The target was a HicB-like antitoxin of toxin-antitoxin system domain-containing protein.

Target sequence: MRYTVVIEKGETSYGAYVPDLPGCVAVGETLEEIKQMIAEAIEFHLEGMLEDGLPIPKPTSIAHEVEVANYIKT

Starting minibinder sequence: SRKEEEIIEAFKEFIVAFANNRPEAAEIAERLYKLVEENVDSPKFKRQARTIYILLKTGEYKPLREDLIKLAKNMLRAYKRMINQ

Every structure and binding verdict here came from computation, not from experiment.

## Mutant 1: R47M

The replacement R47M was predicted to outperform the starting design by a wide margin. On binder helix 3, R47 had lain against target Q36 and M37 and formed a salt bridge with target E40. M47 rested on target E40 and A41, and the pose shifted. Binder Q48 moved its hydrogen bond from the backbone of target M37 to that of target V25, which binder T51 now also touched. A flexible, nonpolar side chain may have let the helix settle more favorably. This mutant became the incumbent.

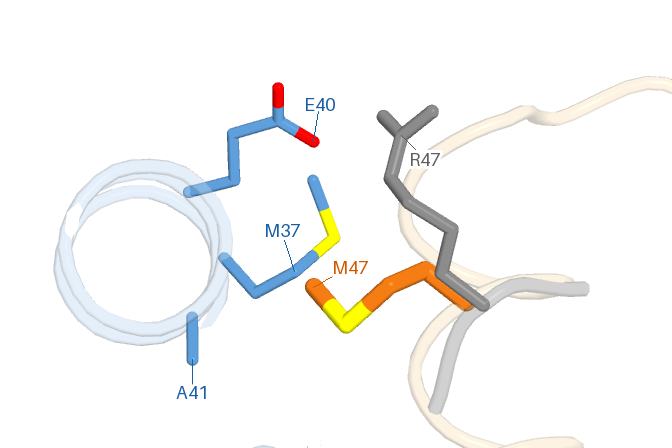
R47M beside target M37, E40 and A41, with the old binder laid onto the new pose, the old side chain gray, the new one orange and target residues blue. These views use one predicted model apiece and draw its polar contacts as dashes; the discussion ignores those that don't recur across predictions.

## Mutant 2: Q48F and D67Y

Q48F and D67Y were modeled together and appeared to impair binding severely. Binder Q48 on helix 3 and D67 on helix 4 had hydrogen-bonded to the target backbone at V25 and G23, respectively. The mutant could not be placed reliably on the target, so its contacts were unknown. Two bulky rings may have fitted poorly where smaller polar groups had approached the backbone. Neither was kept.

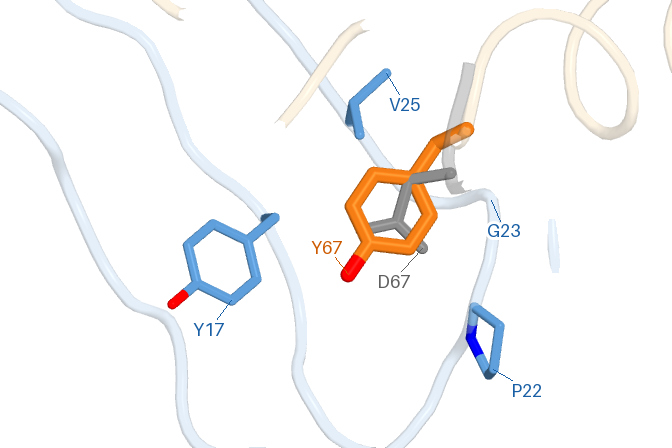
D67Y with target Y17, P22, G23 and V25.

## Mutant 3: P43R and K70L

P43R with K70L probably improved binding, according to the prediction. On binder helix 3, P43 had made no lasting contact, whereas R43 formed a salt bridge with target E40. On helix 4, L70 leaned on target P22 as the lysine had, and binder M47 gained contact with target M37. Both the new charge pair and a nonpolar partner for proline were plausible contributors. The two replacements joined R47M in the incumbent.

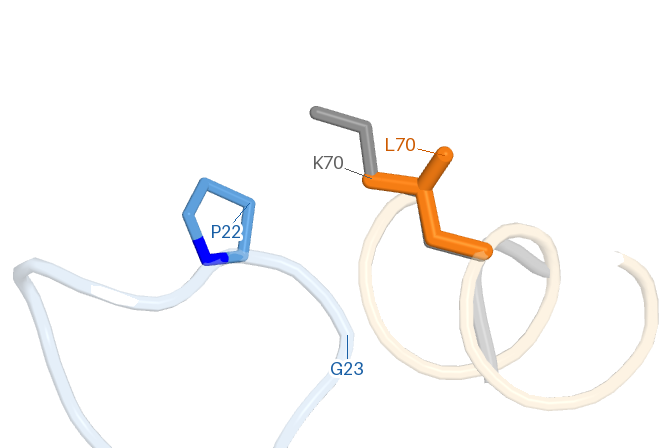
K70L beside target P22 and G23.

## Mutant 4: E60D and L64F

This mutant carried E60D and L64F, and the computed verdict was stabilizing for binding. Both lay in the binder loop between helices 3 and 4. L64 had had no steady partner, but F64 spread across target strand residues E8, G15, A16, Y17 and V25. Binder E60 had hydrogen-bonded to the target loop at E11, T12 and S13, close to the like charge of E11, while the shorter D60 only grazed it. Aromatic packing, reduced repulsion or both may have outweighed the lost bonds. Both replacements were carried forward.

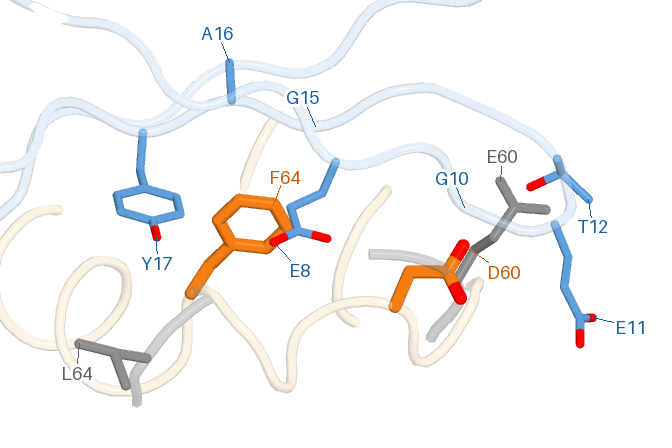
E60D and L64F with target E8, G10, E11, T12, G15, A16 and Y17.

## Mutant 5: F64H and L71A

Adding F64H and L71A to the binder was expected to make binding much weaker. Of the target patch that F64 had covered, the more polar H64 reached only Y17. On binder helix 4, L71 had skimmed target G23 and F44, and A71 sat against G23. Binder Q48 also lost its bond to target V25. Poorer coverage of the strands was one likely cost, and the incumbent stayed.

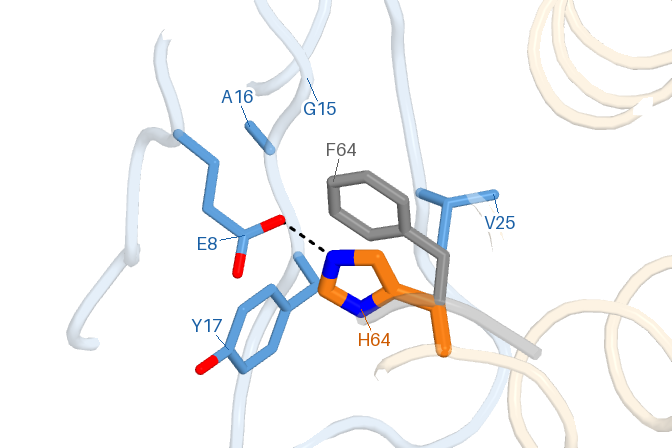
F64H with target E8, G15, A16, Y17 and V25.

## Mutant 6: R50H and L68R

The predicted affinity conferred by R50H and L68R trailed far behind that of the incumbent. On binder helix 3, R50 had only brushed target V27 and E29, and H50 held no steady contact. Neither leucine nor arginine at binder position 68, on helix 4, engaged the target, so direct contacts explained little. Elsewhere, binder D60 and Y61 gained hydrogen bonds while Q48 lost its bond to target V25, suggesting an indirect effect on seating. The pair was dropped.

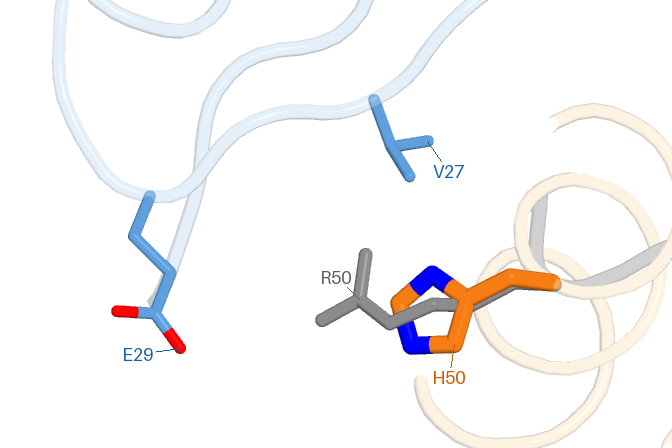
R50H near target V27 and E29.

## Mutant 7: D67N and R77K

The replacement set D67N and R77K roughly matched the incumbent in predicted standing. On binder helix 4, N67 preserved the aspartate's hydrogen bond to the target G23 backbone and its packing against target G23 and V25. K77 retained the salt bridge to target D52. Shape and hydrogen bonding therefore seemed to matter more than negative charge at position 67. The incumbent was unchanged.

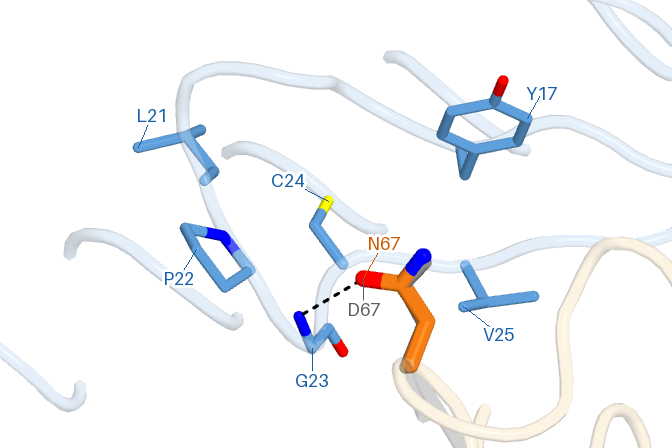
D67N with target Y17, L21, P22, G23, C24 and V25.

## Mutant 8: K44R and D67L

Modeled here were K44R and D67L, which appeared to impair binding. On binder helix 3, R44 stayed against target F44 but traded the lysine's salt bridges to target E43 and E47 for one to E51. Binder L67 touched target Y17, P22 and V25, but its side chain could not hydrogen-bond to G23 as aspartate had. Binder Q48 lost its backbone partner too. The added nonpolar contact apparently did not repay these losses, and neither replacement was kept.

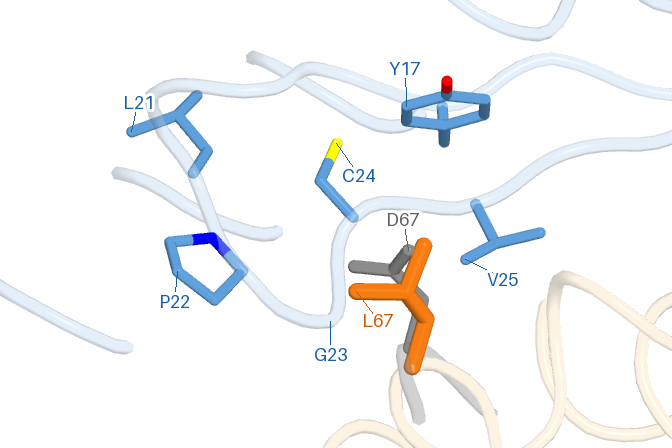
D67L with target Y17, L21, P22, G23, C24 and V25.

## Mutant 9: D60S and L71T

In the model, D60S with L71T probably impaired binding greatly. Binder S60 gave up the faint contact that D60 had with the target loop from G10 to S13. T71 made a hydrogen bond to the backbone of target G23, which leucine had scarcely touched. However, binder Q48 lost its bond to target V25, F64 left that same valine, and L70 left target G23. The new bond may have come at the expense of the surrounding fit. The incumbent remained.

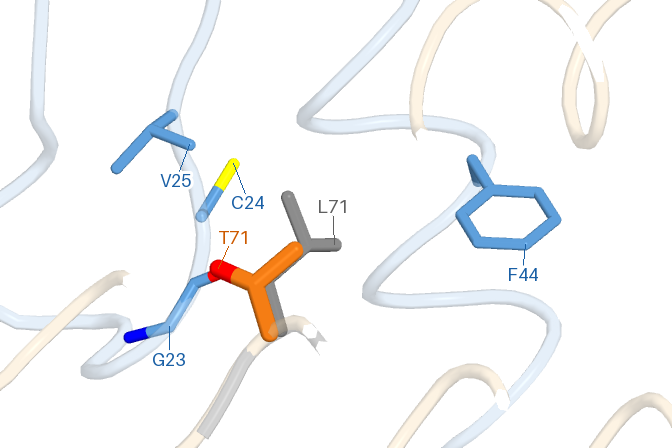
L71T with target G23, C24, V25 and F44.

## Mutant 10: K44R and N74R

The changes were K44R and N74R, and the computed verdict was about neutral for binding. Binder R44 paired with target E40 in place of E43 and E47, and lay along target E43 and F44. On binder helix 4, N74 had grazed target P22 and H45, whereas R74 rested on H45. The acidic target helix seemed to offer alternative partners for a positive charge at position 44. Neither replacement was adopted.

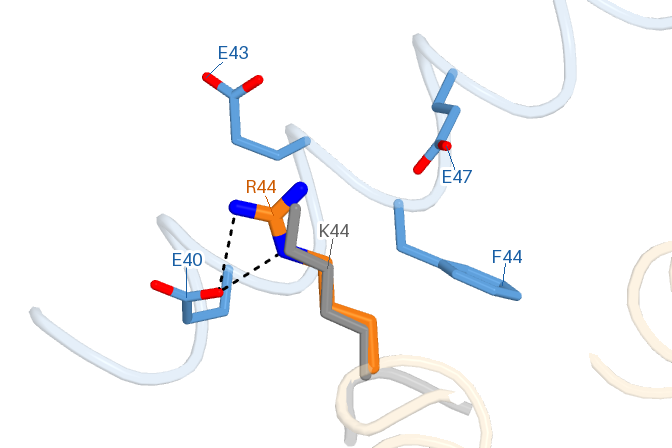
K44R beside target E40, E43, F44 and E47.

## Mutant 11: D67K and R77I

Introducing D67K and R77I was predicted to make binding much weaker. Binder K67 touched target Y17 but abandoned the aspartate's hydrogen bond to target G23 and its packing on G23 and V25. I77 hardly reached target D52, with which arginine had formed a salt bridge. Helix 4 thus lost polar attachments at separate sites, and either loss could have mattered. The incumbent was retained.

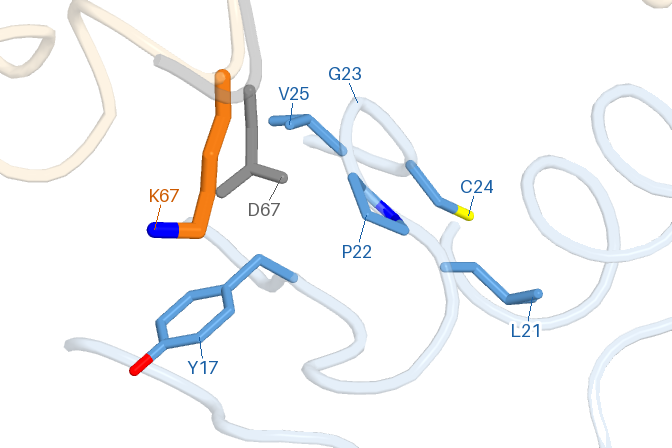
D67K with target Y17, L21, P22, G23, C24 and V25.

## Mutant 12: E37R

The computed affinity with E37R about equaled that of the incumbent. This position lay on binder helix 2, and neither side chain made steady contact with the target. The charge reversal was presumably tolerated because it fell outside the interface. It was not carried forward.

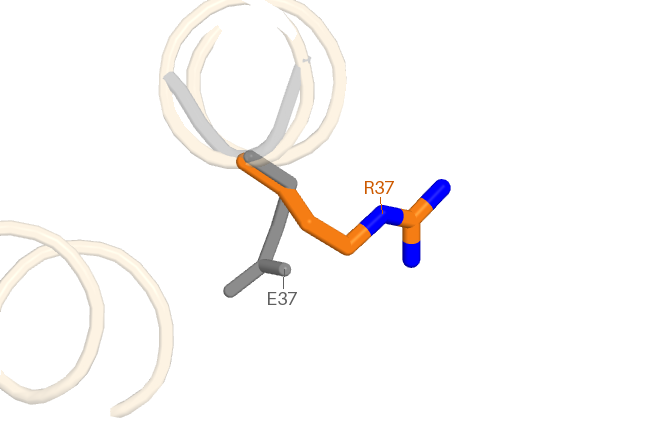
E37R, with no target residue close enough to be drawn.

## Mutant 13: K44N and I54V

The set K44N and I54V underperformed the incumbent by a large predicted margin. Binder N44 still touched target F44 and hydrogen-bonded to the backbone of target E40, but the lysine's salt bridges to target E43 and E47 were gone. Further along helix 3, V54 met target V27 as isoleucine had. Binder Q48 lost its bond to target V25. Removing a positive charge beside the acidic helix was a plausible cause, though the smaller valine could have contributed. Both were dropped.

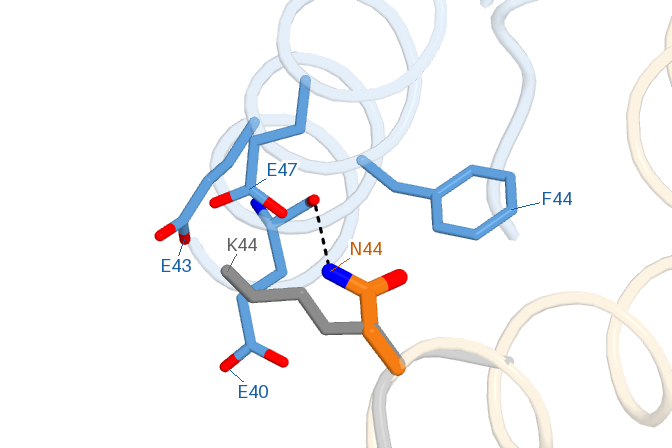
K44N beside target E40, E43, F44 and E47.

## Mutant 14: F45K and R81K

When F45K and R81K were modeled, they appeared to weaken binding sharply. On binder helix 3, F45 had packed against target F44, while K45 found no stable partner. On helix 4, K81 kept the arginine's salt bridge to target D52 but lost target E51. Binder K44 also lost its salt bridges. Lysine was probably a poor substitute for an aromatic neighbor of target F44, although its effect was not isolated. The incumbent stood.

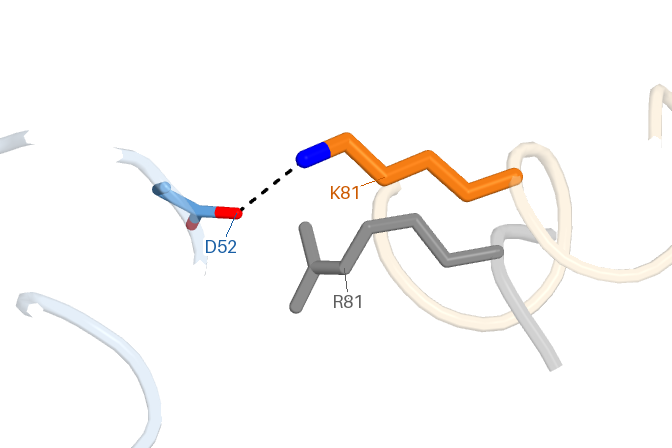
R81K near target D52, with the old binder laid onto the new pose.

## Mutant 15: F45Y and L70A

F45Y with L70A probably impaired binding severely, as computed. Binder Y45 still lay against target F44, but A70 only skimmed target P22 and G23, which leucine had covered. Binder K44 came off target F44, and Q48 lost its bond to target V25. Alanine may have been too short for the target loop, or the added hydroxyl may have disturbed nearby packing. Neither was retained.

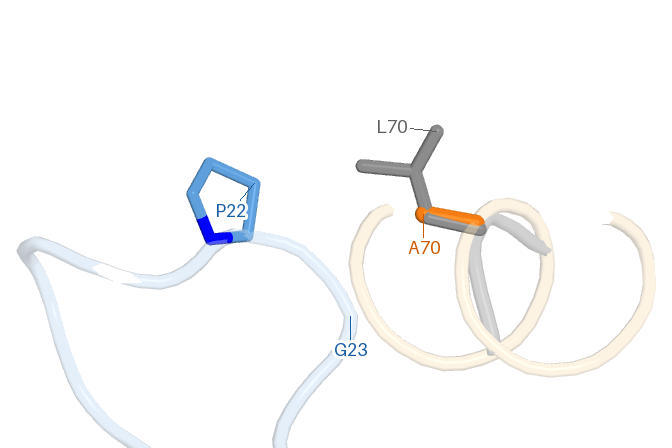
L70A beside target P22 and G23.

## Mutant 16: L71Y

The sole change was L71Y, and the predicted verdict was strongly destabilizing for binding. Binder L71 had made only glancing contact with target G23 and F44, while Y71 pressed on target G23 and V25. Meanwhile binder Q48 lost its bond to target V25, K44 its salt bridge to target E43, and M47 its contact with target A41. Taken with the alanine and threonine mutants, this suggested that leucine had the size and shape to leave its neighbors well seated. The incumbent kept L71.

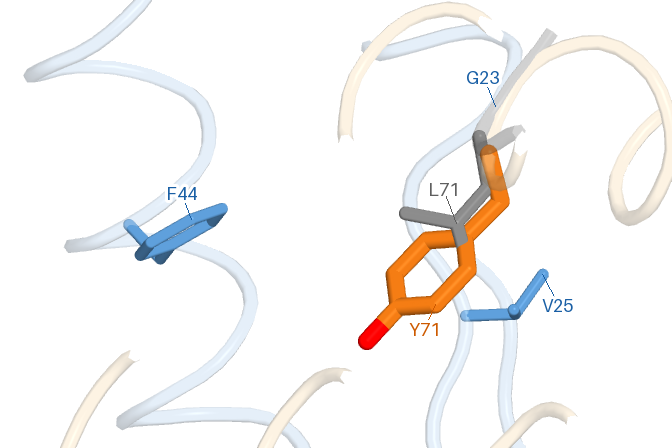
L71Y with target G23, V25 and F44.

## Mutant 17: Q48I and F64N

Adding Q48I and F64N was expected to make binding weaker. Binder I48 still touched target F44 but lacked the amide that had bonded to the target V25 backbone. N64 held none of the strand patch that phenylalanine had covered. Binder D60 gained hydrogen bonds to the backbone of target E11 and T12, which may have partly offset these losses. The pair was not kept.

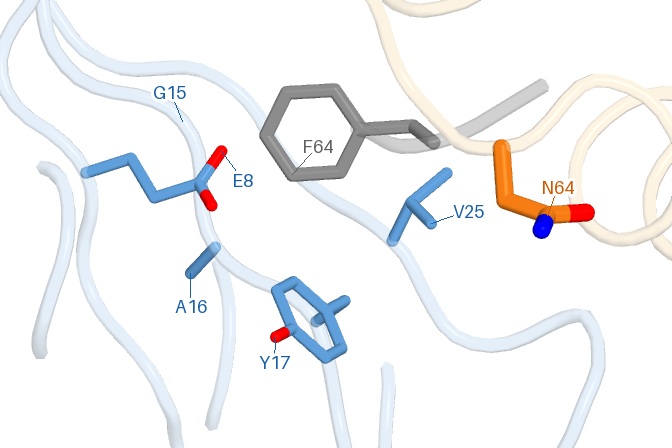
F64N with target E8, G15, A16, Y17 and V25.

## Mutant 18: Q48I and D67T

The modeled affinity conferred by Q48I and D67T fell far short of the incumbent's. Binder Q48 and D67 had bonded to the target backbone at V25 and G23, and no trustworthy pose emerged from which to read the new contacts. As in mutant 2, changing both residues may have removed the bonds that positioned the binder. The incumbent stayed.

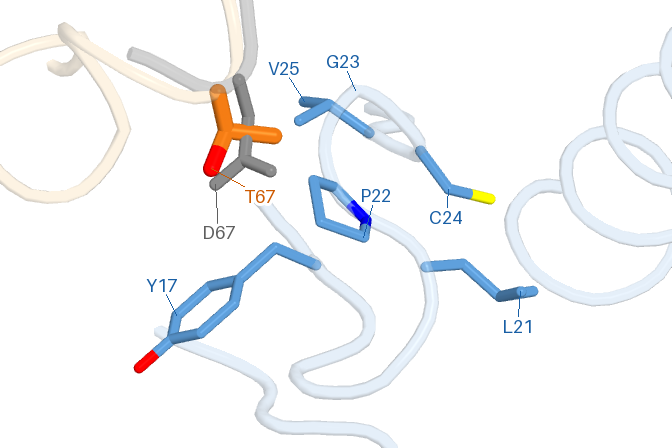
D67T with target Y17, L21, P22, G23, C24 and V25.

## Mutant 19: Q48Y

The single replacement Q48Y was predicted to underperform the incumbent greatly. Binder Y48 kept contact with target F44 but lost the glutamine's hydrogen bond to target V25. Binder K44 lost its salt bridges to target E43 and E47, and binder F45 came away from target F44. The ring apparently could not reproduce the amide's geometry and unsettled its neighbors. It was not adopted.

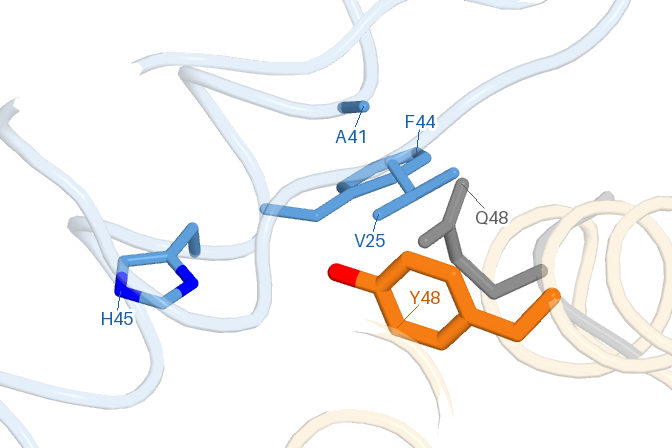
Q48Y with target V25, A41, F44 and H45.

## The final design and what the target favored

The best design overall was mutant 4, which carried P43R, R47M, E60D, L64F and K70L. It ranked far above the start, and its interface was predicted with confidence.

Final sequence: SRKEEEIIEAFKEFIVAFANNRPEAAEIAERLYKLVEENVDSRKFKMQARTIYILLKTGDYKPFREDLILLAKNMLRAYKRMINQ

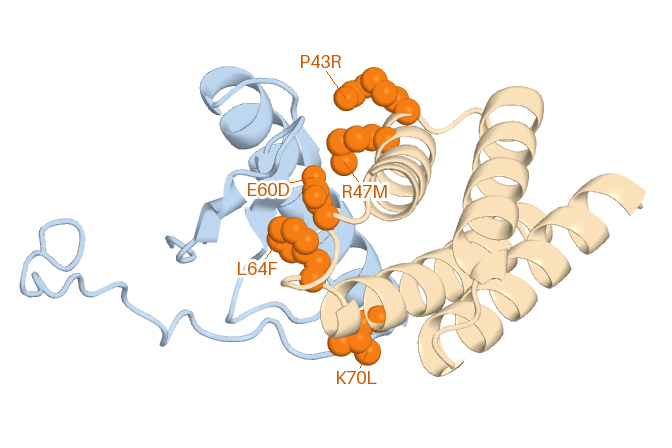
The whole final complex, with the target pale blue, the binder pale orange and the side chains that differ from the start as orange spheres.

The predictions favored polar side chains that reached the target backbone: glutamine at binder position 48 for target V25, and aspartate or asparagine at 67 for target G23. Around these they favored nonpolar packing, with binder F64 across the target strands, F45 and M75 on target F44, M47 on target M37, E40 and A41, and L70 on target P22 and G23. Binder T51, I54 and L55 covered target V27.

Along the acidic target helix, the models preferred positive charge: binder R43 facing target E40, K44 facing target E43 and E47, and R77 and R81 near target D52, with R81 also reaching target E51. Arginine at 44 and lysine at 77 were each tolerated in one pairing.

The predictions most directly disfavored tyrosine at binder position 48 or 71. Paired replacements, whose effects could not be separated, also argued against nonpolar residues at 48, losing the hydrogen bond at 67, polar residues at 64, small residues at 70 or 71, replacing F45, and removing the charge at 44 or 77. Every mutant that lost the bond between binder Q48 and target V25 ranked below its incumbent, whatever contacts it gained.